Biochemist: The target is an archaeal protein containing an RNA polymerase RBP11-like dimerisation domain, and the binder is a nanobody.

Target: MIKMEKVVFEKNKIKLMFKPFDQGMLNAINKKIWEDKSVKKSGFQVTHPEVGEAIFTLETEKTDAKKVWNNAVAELKKQFKEISN

Starting nanobody: QVQLVETGGGLVQAGGSLRLSCVASGGIFYILPMGWFRQAPGKERDFVAGIEIDSGDAYYQDSVKGRFTISRDNAKNTVYLQMNSLKPEDTAVYYCKALVSEYPGSPYGDNVWGRGTLVTVSS

Here is the predicted structure of the unmutated complex.
Amino acid sequence: MIKMEKVVFEKNKIKLMFKPFDQGMLNAINKKIWEDKSVKKSGFQVTHPEVGEAIFTLETEKTDAKKVWNNAVAELKKQFKEISN
Amino acid sequence: QVQLVETGGGLVQAGGSLRLSCVASGGIFYILPMGWFRQAPGKERDFVAGIEIDSGDAYYQDSVKGRFTISRDNAKNTVYLQMNSLKPEDTAVYYCKALVSEYPGSPYGDNVWGRGTLVTVSS
């Protein structure tokens, strides 16, 4: 079971801890996040490889970081639905 | 510090072509995705095309698929945007963007922008 914790949860900065993390999912999310003009810093770092812990960081300039994250996830879900159909 | 410099903008008639270049330079850095955004007058800056520097995987906004091609020359830290079948609605300032890391292979970094190059497509 994927477990996510909010380490930092501010308007323009979020850090999400995943344990275990899914590298493919985080890479796909980061790719979609990069398409948003407001993103200053993004990506994930493996913090404890023995237990599969990683922290994804997202910093934005003006747009709410939660909105950027949620939009990226929604876009990926939409793409997977298109492939399934 | 990493700097991105765009070149290749100009005035072109509808149906014409232009090729944009973006060169990354500066200290030691590693580029993850790199690509292009554009801002038309009175509009928000929007994604156009991107390329993963390591894999070469390219992706495009729907409105430019089949007309624009992004490519890379990793030896020169350069990406290109070949723009064909240009339309007046492609008129915009085109900005280069890169996600830049201090560490090789890291999927974590800072986004850097160029200053932009103007593309004007006349009817």

How does the nanobody sit?

Structural biologist: Its CDR3 runs along a target strand, with Gly109 and Asn111 pairing backbone to backbone with target Ser42 and Lys40. Binder Pro33, Phe37, Phe47, Tyr59 and Lys97 surround Trp34 on a target helix, and framework Glu44 forms a salt bridge with target Lys37. Numbering is sequential along each chain, not by an antibody scheme. All structures and binding effects here are model predictions, and experiments might show otherwise.

Biochemist: What does changing the binder's Tyr108 to Pro, in CDR3, do?

Structural biologist: Predicted binding is weaker. Tyrosine lies across target Lys41, Ser42, Gly43, Gln45 and Thr57. Proline loses Ser42 and Gln45, and neighbouring Pro107 lets go of target Asn30 and Phe44. Proline's constrained backbone probably distorts this stretch of the loop.

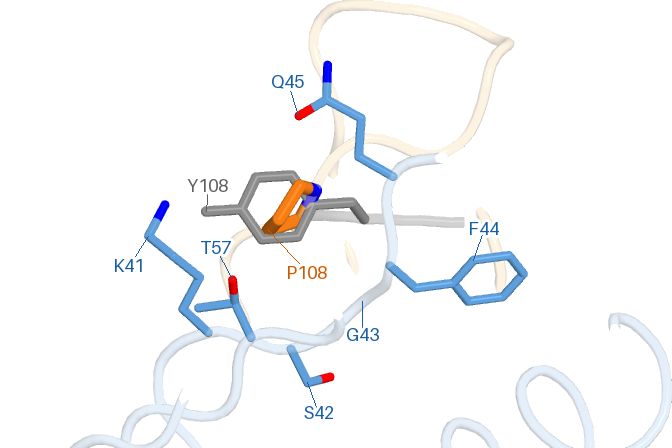
Tyr108 to Pro beside target Lys41 to Gln45 and Thr57, with the old side chain gray, the new one orange and target residues blue. These views use one predicted model apiece and draw its polar contacts as dashes; a bond that most other predictions lack is treated as absent in the text.

Biochemist: And Pro33 to Ile, in CDR1?

Structural biologist: This mutant has stronger predicted binding and becomes the parent, the design that further substitutions build on. Proline touches only target Trp34, while isoleucine also reaches Lys31. Binder Glu52 and Asp57 gain salt bridges to that lysine, and Pro107 gains a backbone hydrogen bond with target Phe44, so the benefit may come partly from the whole interface resettling.

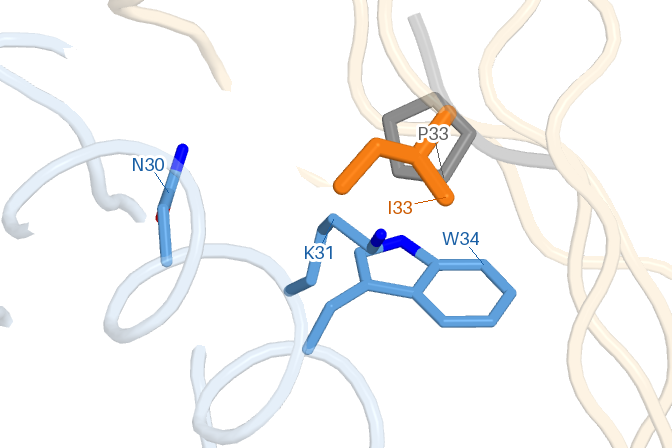
Pro33 to Ile with target Asn30, Lys31 and Trp34.

Biochemist: What about Pro107 to Tyr, in CDR3?

Structural biologist: Predicted binding strengthens, and this becomes the parent. Tyrosine keeps proline's packing and backbone bond with target Phe44, and extends to Gln23, packing against it and forming a hydrogen bond. The broad ring plausibly covers surface that proline cannot reach.

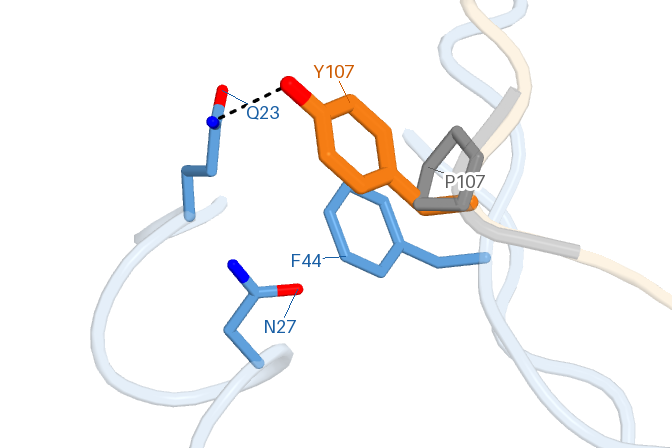
Pro107 to Tyr with target Gln23, Asn27 and Phe44.

Biochemist: Suppose Tyr59 to Asp in CDR2 comes with Lys97 to Ile and Tyr107 to Met in CDR3.

Structural biologist: Together they weaken predicted binding. Asp59 trades packing on target Lys31 and Glu35 for a salt bridge to Lys32, but sits near Glu35's like charge. Ile97 cannot make lysine's hydrogen bonds to the backbone of target Trp34 and Asp36, and Met107 loses target Gln23. Any of these could contribute.

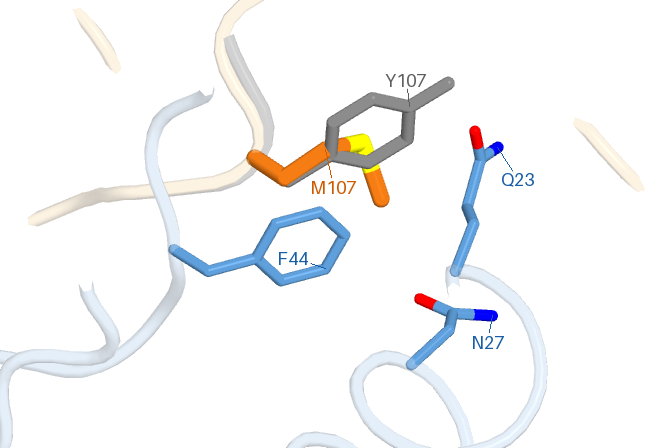
Tyr107 to Met with target Gln23, Asn27 and Phe44.

Biochemist: How does Ile28 to Thr, in CDR1, fare?

Structural biologist: Predicted binding is essentially unchanged, so the parent stays. Neither residue makes lasting contact with the target, which probably explains the indifference.

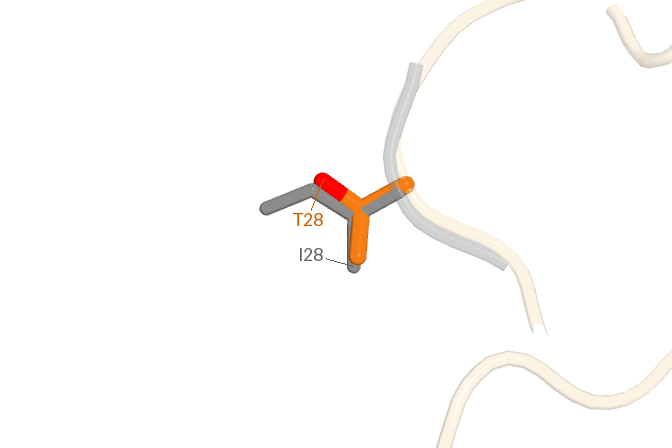
Ile28 to Thr, with no target residue near enough to draw.

Biochemist: And the binder's Met34 to Phe, also in CDR1?

Structural biologist: It makes little difference to predicted binding and is not kept. Both side chains only graze target Trp34, so the ring adds no real packing.

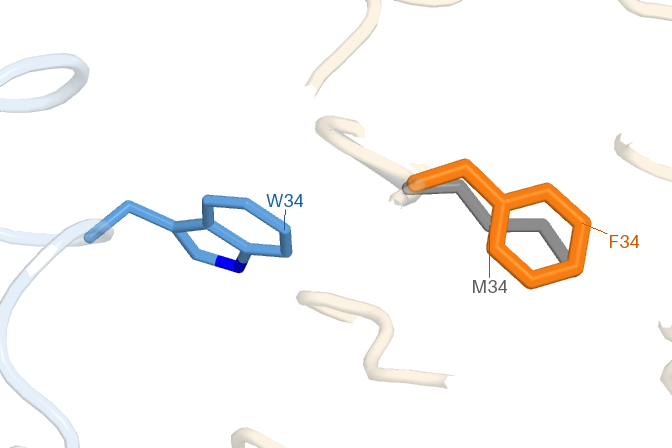
Binder Met34 to Phe with target Trp34.

Biochemist: Next door, what about Gly35 to Trp?

Structural biologist: Predicted binding is much weaker. Glycine lies at the edge of contact with target Trp34, and the mutant cannot be placed reliably on the target. There is probably no room for a bulky ring here.

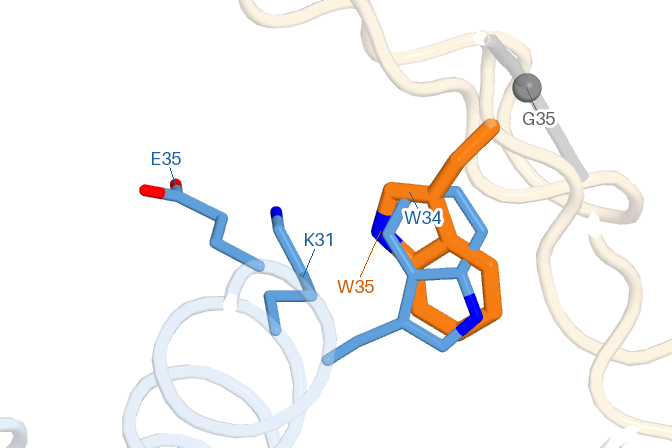
Gly35 to Trp, laid onto the parent's pose, with target Lys31, Trp34 and Glu35.

Biochemist: What if Ile33 to His is combined with Tyr103 to Asp and Tyr108 to Phe, both in CDR3?

Structural biologist: The combination gives stronger predicted binding and is the new parent. His33 and Phe108 keep their predecessors' target partners, and position 103 has no consistent contact either way. Elsewhere, binder Tyr59 regains target Trp34, and Tyr107 adds target Asn27. The fit may be snugger, but no single substitution can be credited.

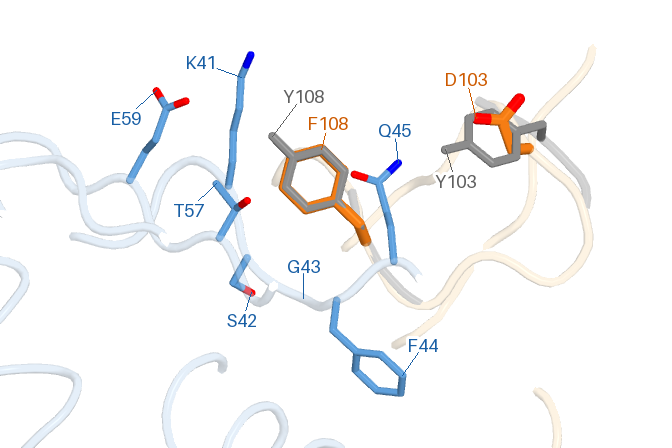
Tyr108 to Phe and Tyr103 to Asp with target Lys41 to Gln45, Thr57 and Glu59.

Biochemist: What happens with Gly109 to Gln, in CDR3?

Structural biologist: Predicted binding weakens sharply. Glycine's backbone pairs with target Ser42, whereas the glutamine mutant has no dependable binding position. That close approach may leave no space for a side chain.

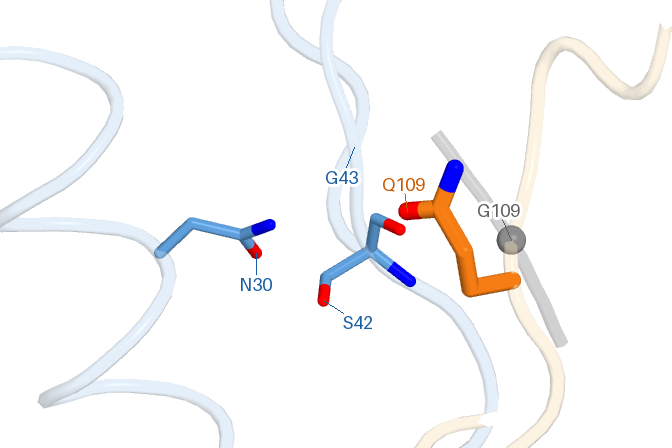
Gly109 to Gln with target Asn30, Ser42 and Gly43.

Biochemist: Take Leu99 to Glu, Asp103 to Tyr and Tyr107 to Gly together, all in CDR3.

Structural biologist: This mutant's predicted binding is far weaker. Leucine packs against target Trp34, which glutamate merely brushes. Gly107 gives up target Gln23, Asn27 and nearly all contact with Phe44, while Tyr103 stays clear of the target. Losing two packing side chains is a likely cause, though their shares cannot be separated.

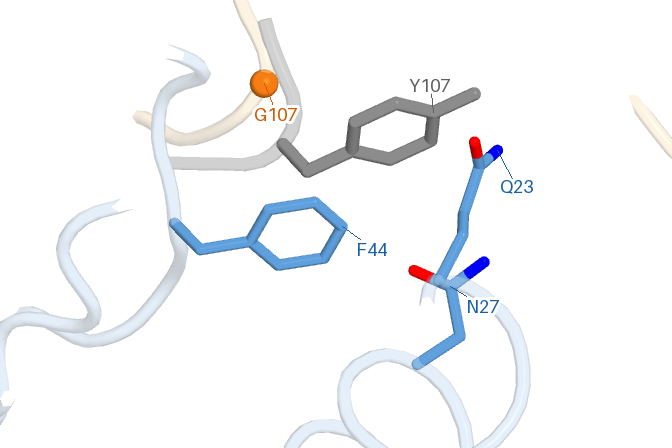
Tyr107 to Gly with target Gln23, Asn27 and Phe44.

Biochemist: And Tyr107 to Gly with Asp110 to Glu and Asn111 to His?

Structural biologist: The result is weaker predicted binding. Gly107 makes backbone bonds to target Asn30 and Phe44 but loses the ring's packing, and Glu110 slips from target Lys41. His111 gains packing and a hydrogen bond to target Ser42, yet lacks asparagine's bonds to Trp34 and the Val39 backbone. The gains apparently fail to cover the losses.

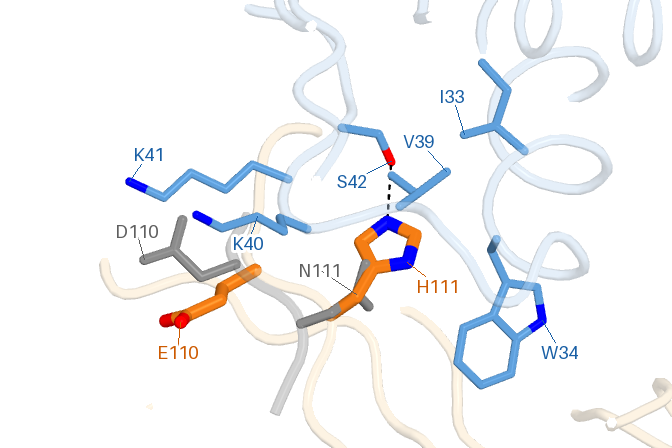
Asn111 to His and Asp110 to Glu with target Ile33, Trp34 and Val39 to Ser42.

Biochemist: What does Leu99 to Tyr do by itself?

Structural biologist: It makes predicted binding much weaker. Tyrosine still packs on target Trp34 and adds hydrogen bonds to Asn30 and the Ser42 backbone, while binder Asp110 loses target Lys41. These contacts do not explain so large a drop. Perhaps the site suits a compact, nonpolar side chain.

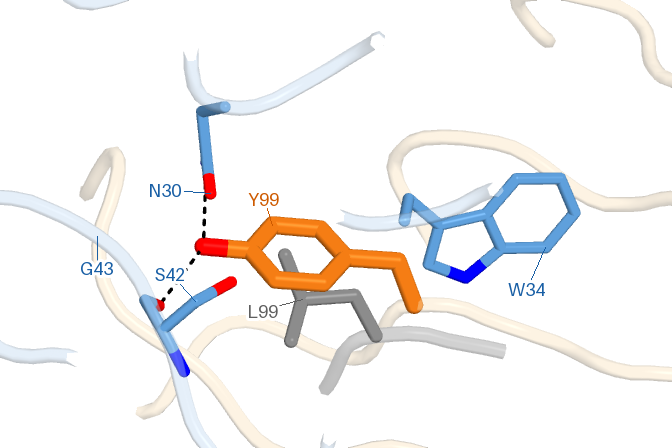
Leu99 to Tyr with target Asn30, Trp34, Ser42 and Gly43.

Biochemist: How about Ser106 to Phe, in CDR3?

Structural biologist: Predicted binding comes out weaker. Serine skims target Phe44 and Gln45, and phenylalanine skims only Gln45, while binder Tyr107 loses target Asn27. The ring finds nothing to pack against and may unsettle the loop.

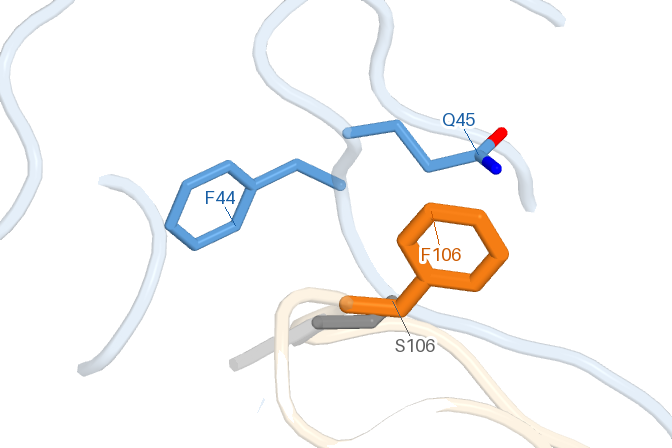
Ser106 to Phe with target Phe44 and Gln45.

Biochemist: And Gly109 to Tyr?

Structural biologist: Predicted binding is far weaker, with no trustworthy placement of the nanobody. As with glutamine, the side chain probably obstructs the backbone pairing with target Ser42.

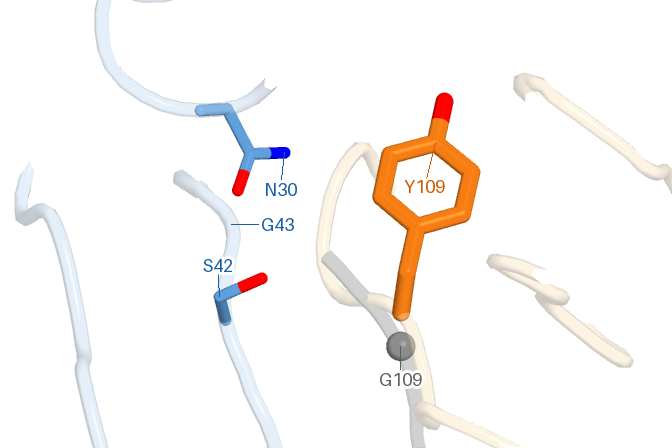
Gly109 to Tyr with target Asn30, Ser42 and Gly43.

Biochemist: What about Gly35 to Leu, Gly50 to Ser in CDR2, and Tyr107 to His?

Structural biologist: Much weaker binding is predicted. Both glycines lie just within reach of target Trp34 in the parent, but the mutant's placement is too uncertain to read contacts from. Crowding at position 35 would fit the tryptophan result, though the other substitutions may contribute.

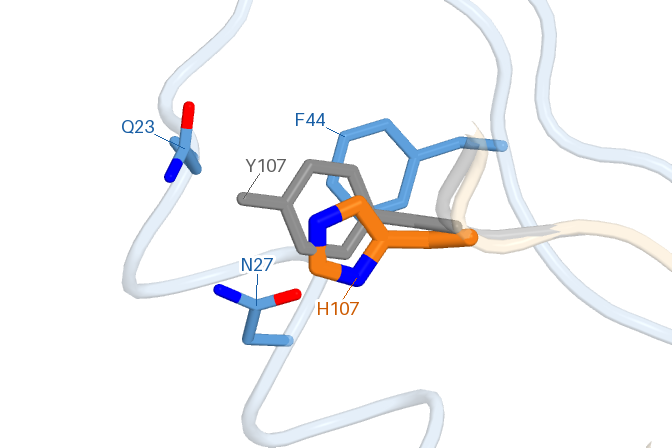
Tyr107 to His with target Gln23, Asn27 and Phe44.

Biochemist: What follows from Phe108 to Glu?

Structural biologist: Predicted binding holds about level, and the parent is retained. Glutamate loses target Ser42 but packs along Lys41, Gly43, Phe44 and Gln45 and hydrogen-bonds to Thr57. Binder Ser106 gains a bond to target Gln45, while Tyr107 and Asp110 each shed a contact. Polar bonds seem to compensate for the missing ring.

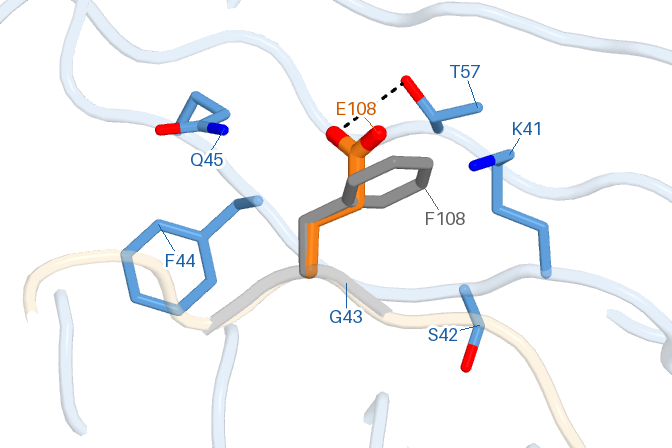
Phe108 to Glu with target Lys41 to Gln45 and Thr57.

Biochemist: And Asn111 to Trp?

Structural biologist: A large weakening of binding is predicted. Asparagine hydrogen-bonds to target Trp34 and the backbones of Val39 and Lys40, while the mutant finds no convincing arrangement. Tryptophan is probably too large and cannot reproduce the amide's bonds.

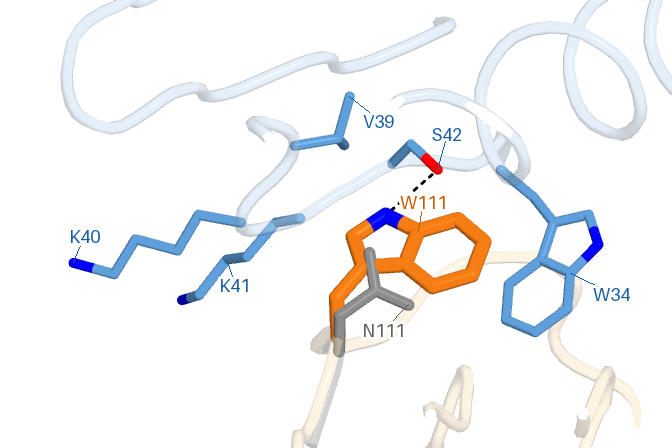
Asn111 to Trp with target Trp34 and Val39 to Ser42.

Biochemist: What about Tyr107 to Phe?

Structural biologist: Predicted binding hardly moves, so tyrosine stays. The hydrogen bond to target Gln23 disappears, but packing on Gln23, Asn27 and Phe44 remains, as does the backbone bond. This suggests that the ring matters more than its hydroxyl.

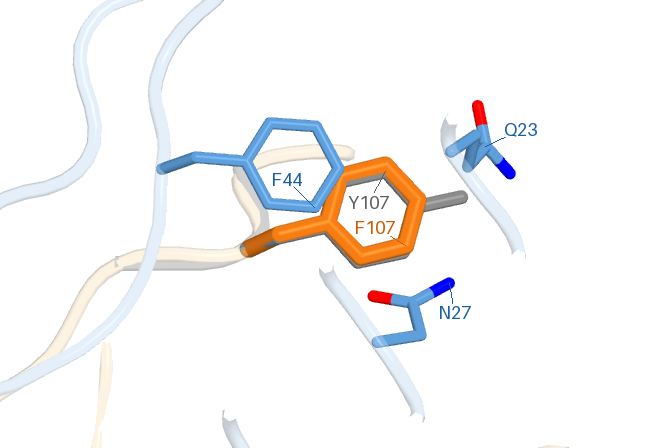
Tyr107 to Phe with target Gln23, Asn27 and Phe44.

Biochemist: And Gly109 to Asp?

Structural biologist: This greatly weakens predicted binding and leaves no reliable complex. Amide, aromatic and acidic replacements behave alike, suggesting that pairing with target Ser42 needs glycine's small size or backbone freedom.

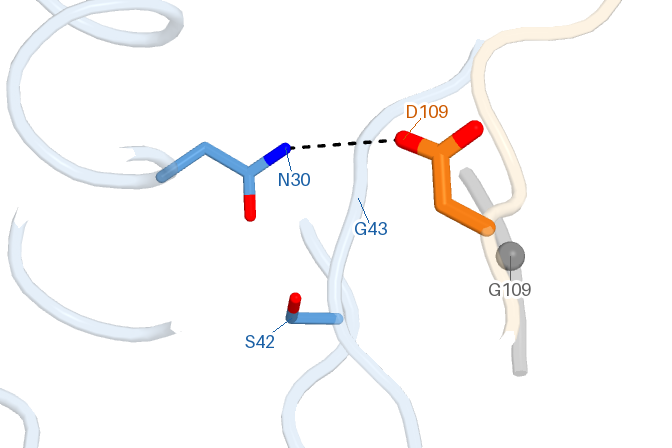
Gly109 to Asp with target Asn30, Ser42 and Gly43.

Biochemist: Which design is best overall?

Structural biologist: The one carrying Pro33 to His, Tyr103 to Asp, Pro107 to Tyr and Tyr108 to Phe. Its interface is modelled with confidence, and its predicted binding is far stronger than the starting design's.

Its sequence is: QVQLVETGGGLVQAGGSLRLSCVASGGIFYILHMGWFRQAPGKERDFVAGIEIDSGDAYYQDSVKGRFTISRDNAKNTVYLQMNSLKPEDTAVYYCKALVSEDPGSYFGDNVWGRGTLVTVSS

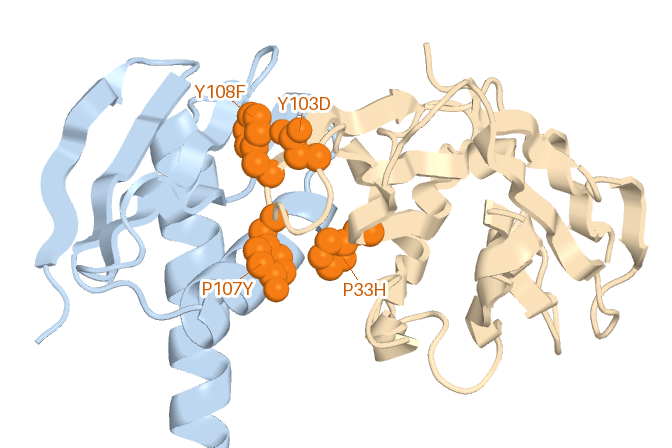
The final complex, with the target pale blue, the binder pale orange and side chains that differ from the start as orange spheres.

Biochemist: So what does this target want from a binder?

Structural biologist: The predictions favor enclosing target Trp34 while pairing CDR3 with the neighbouring strand. Around Trp34, they favor histidine or isoleucine at binder position 33, also reaching target Lys31, and a compact, nonpolar leucine at 99. Binder Phe37, Phe47, Tyr59 and Lys97 complete that enclosure, while Asp57 and Glu44 pair with target Lys31 and Lys37, although none of these is varied alone.

Along the strand, they favor an aromatic ring at 107 against target Gln23, Asn27 and Phe44, glycine at 109, and asparagine's small amide at 111. Position 108 accepts an aromatic ring or glutamate. They disfavor proline at 108, any tested side chain at 109, and added bulk at 35, 99, 106 or 111, even where, as at 99, it brings new hydrogen bonds.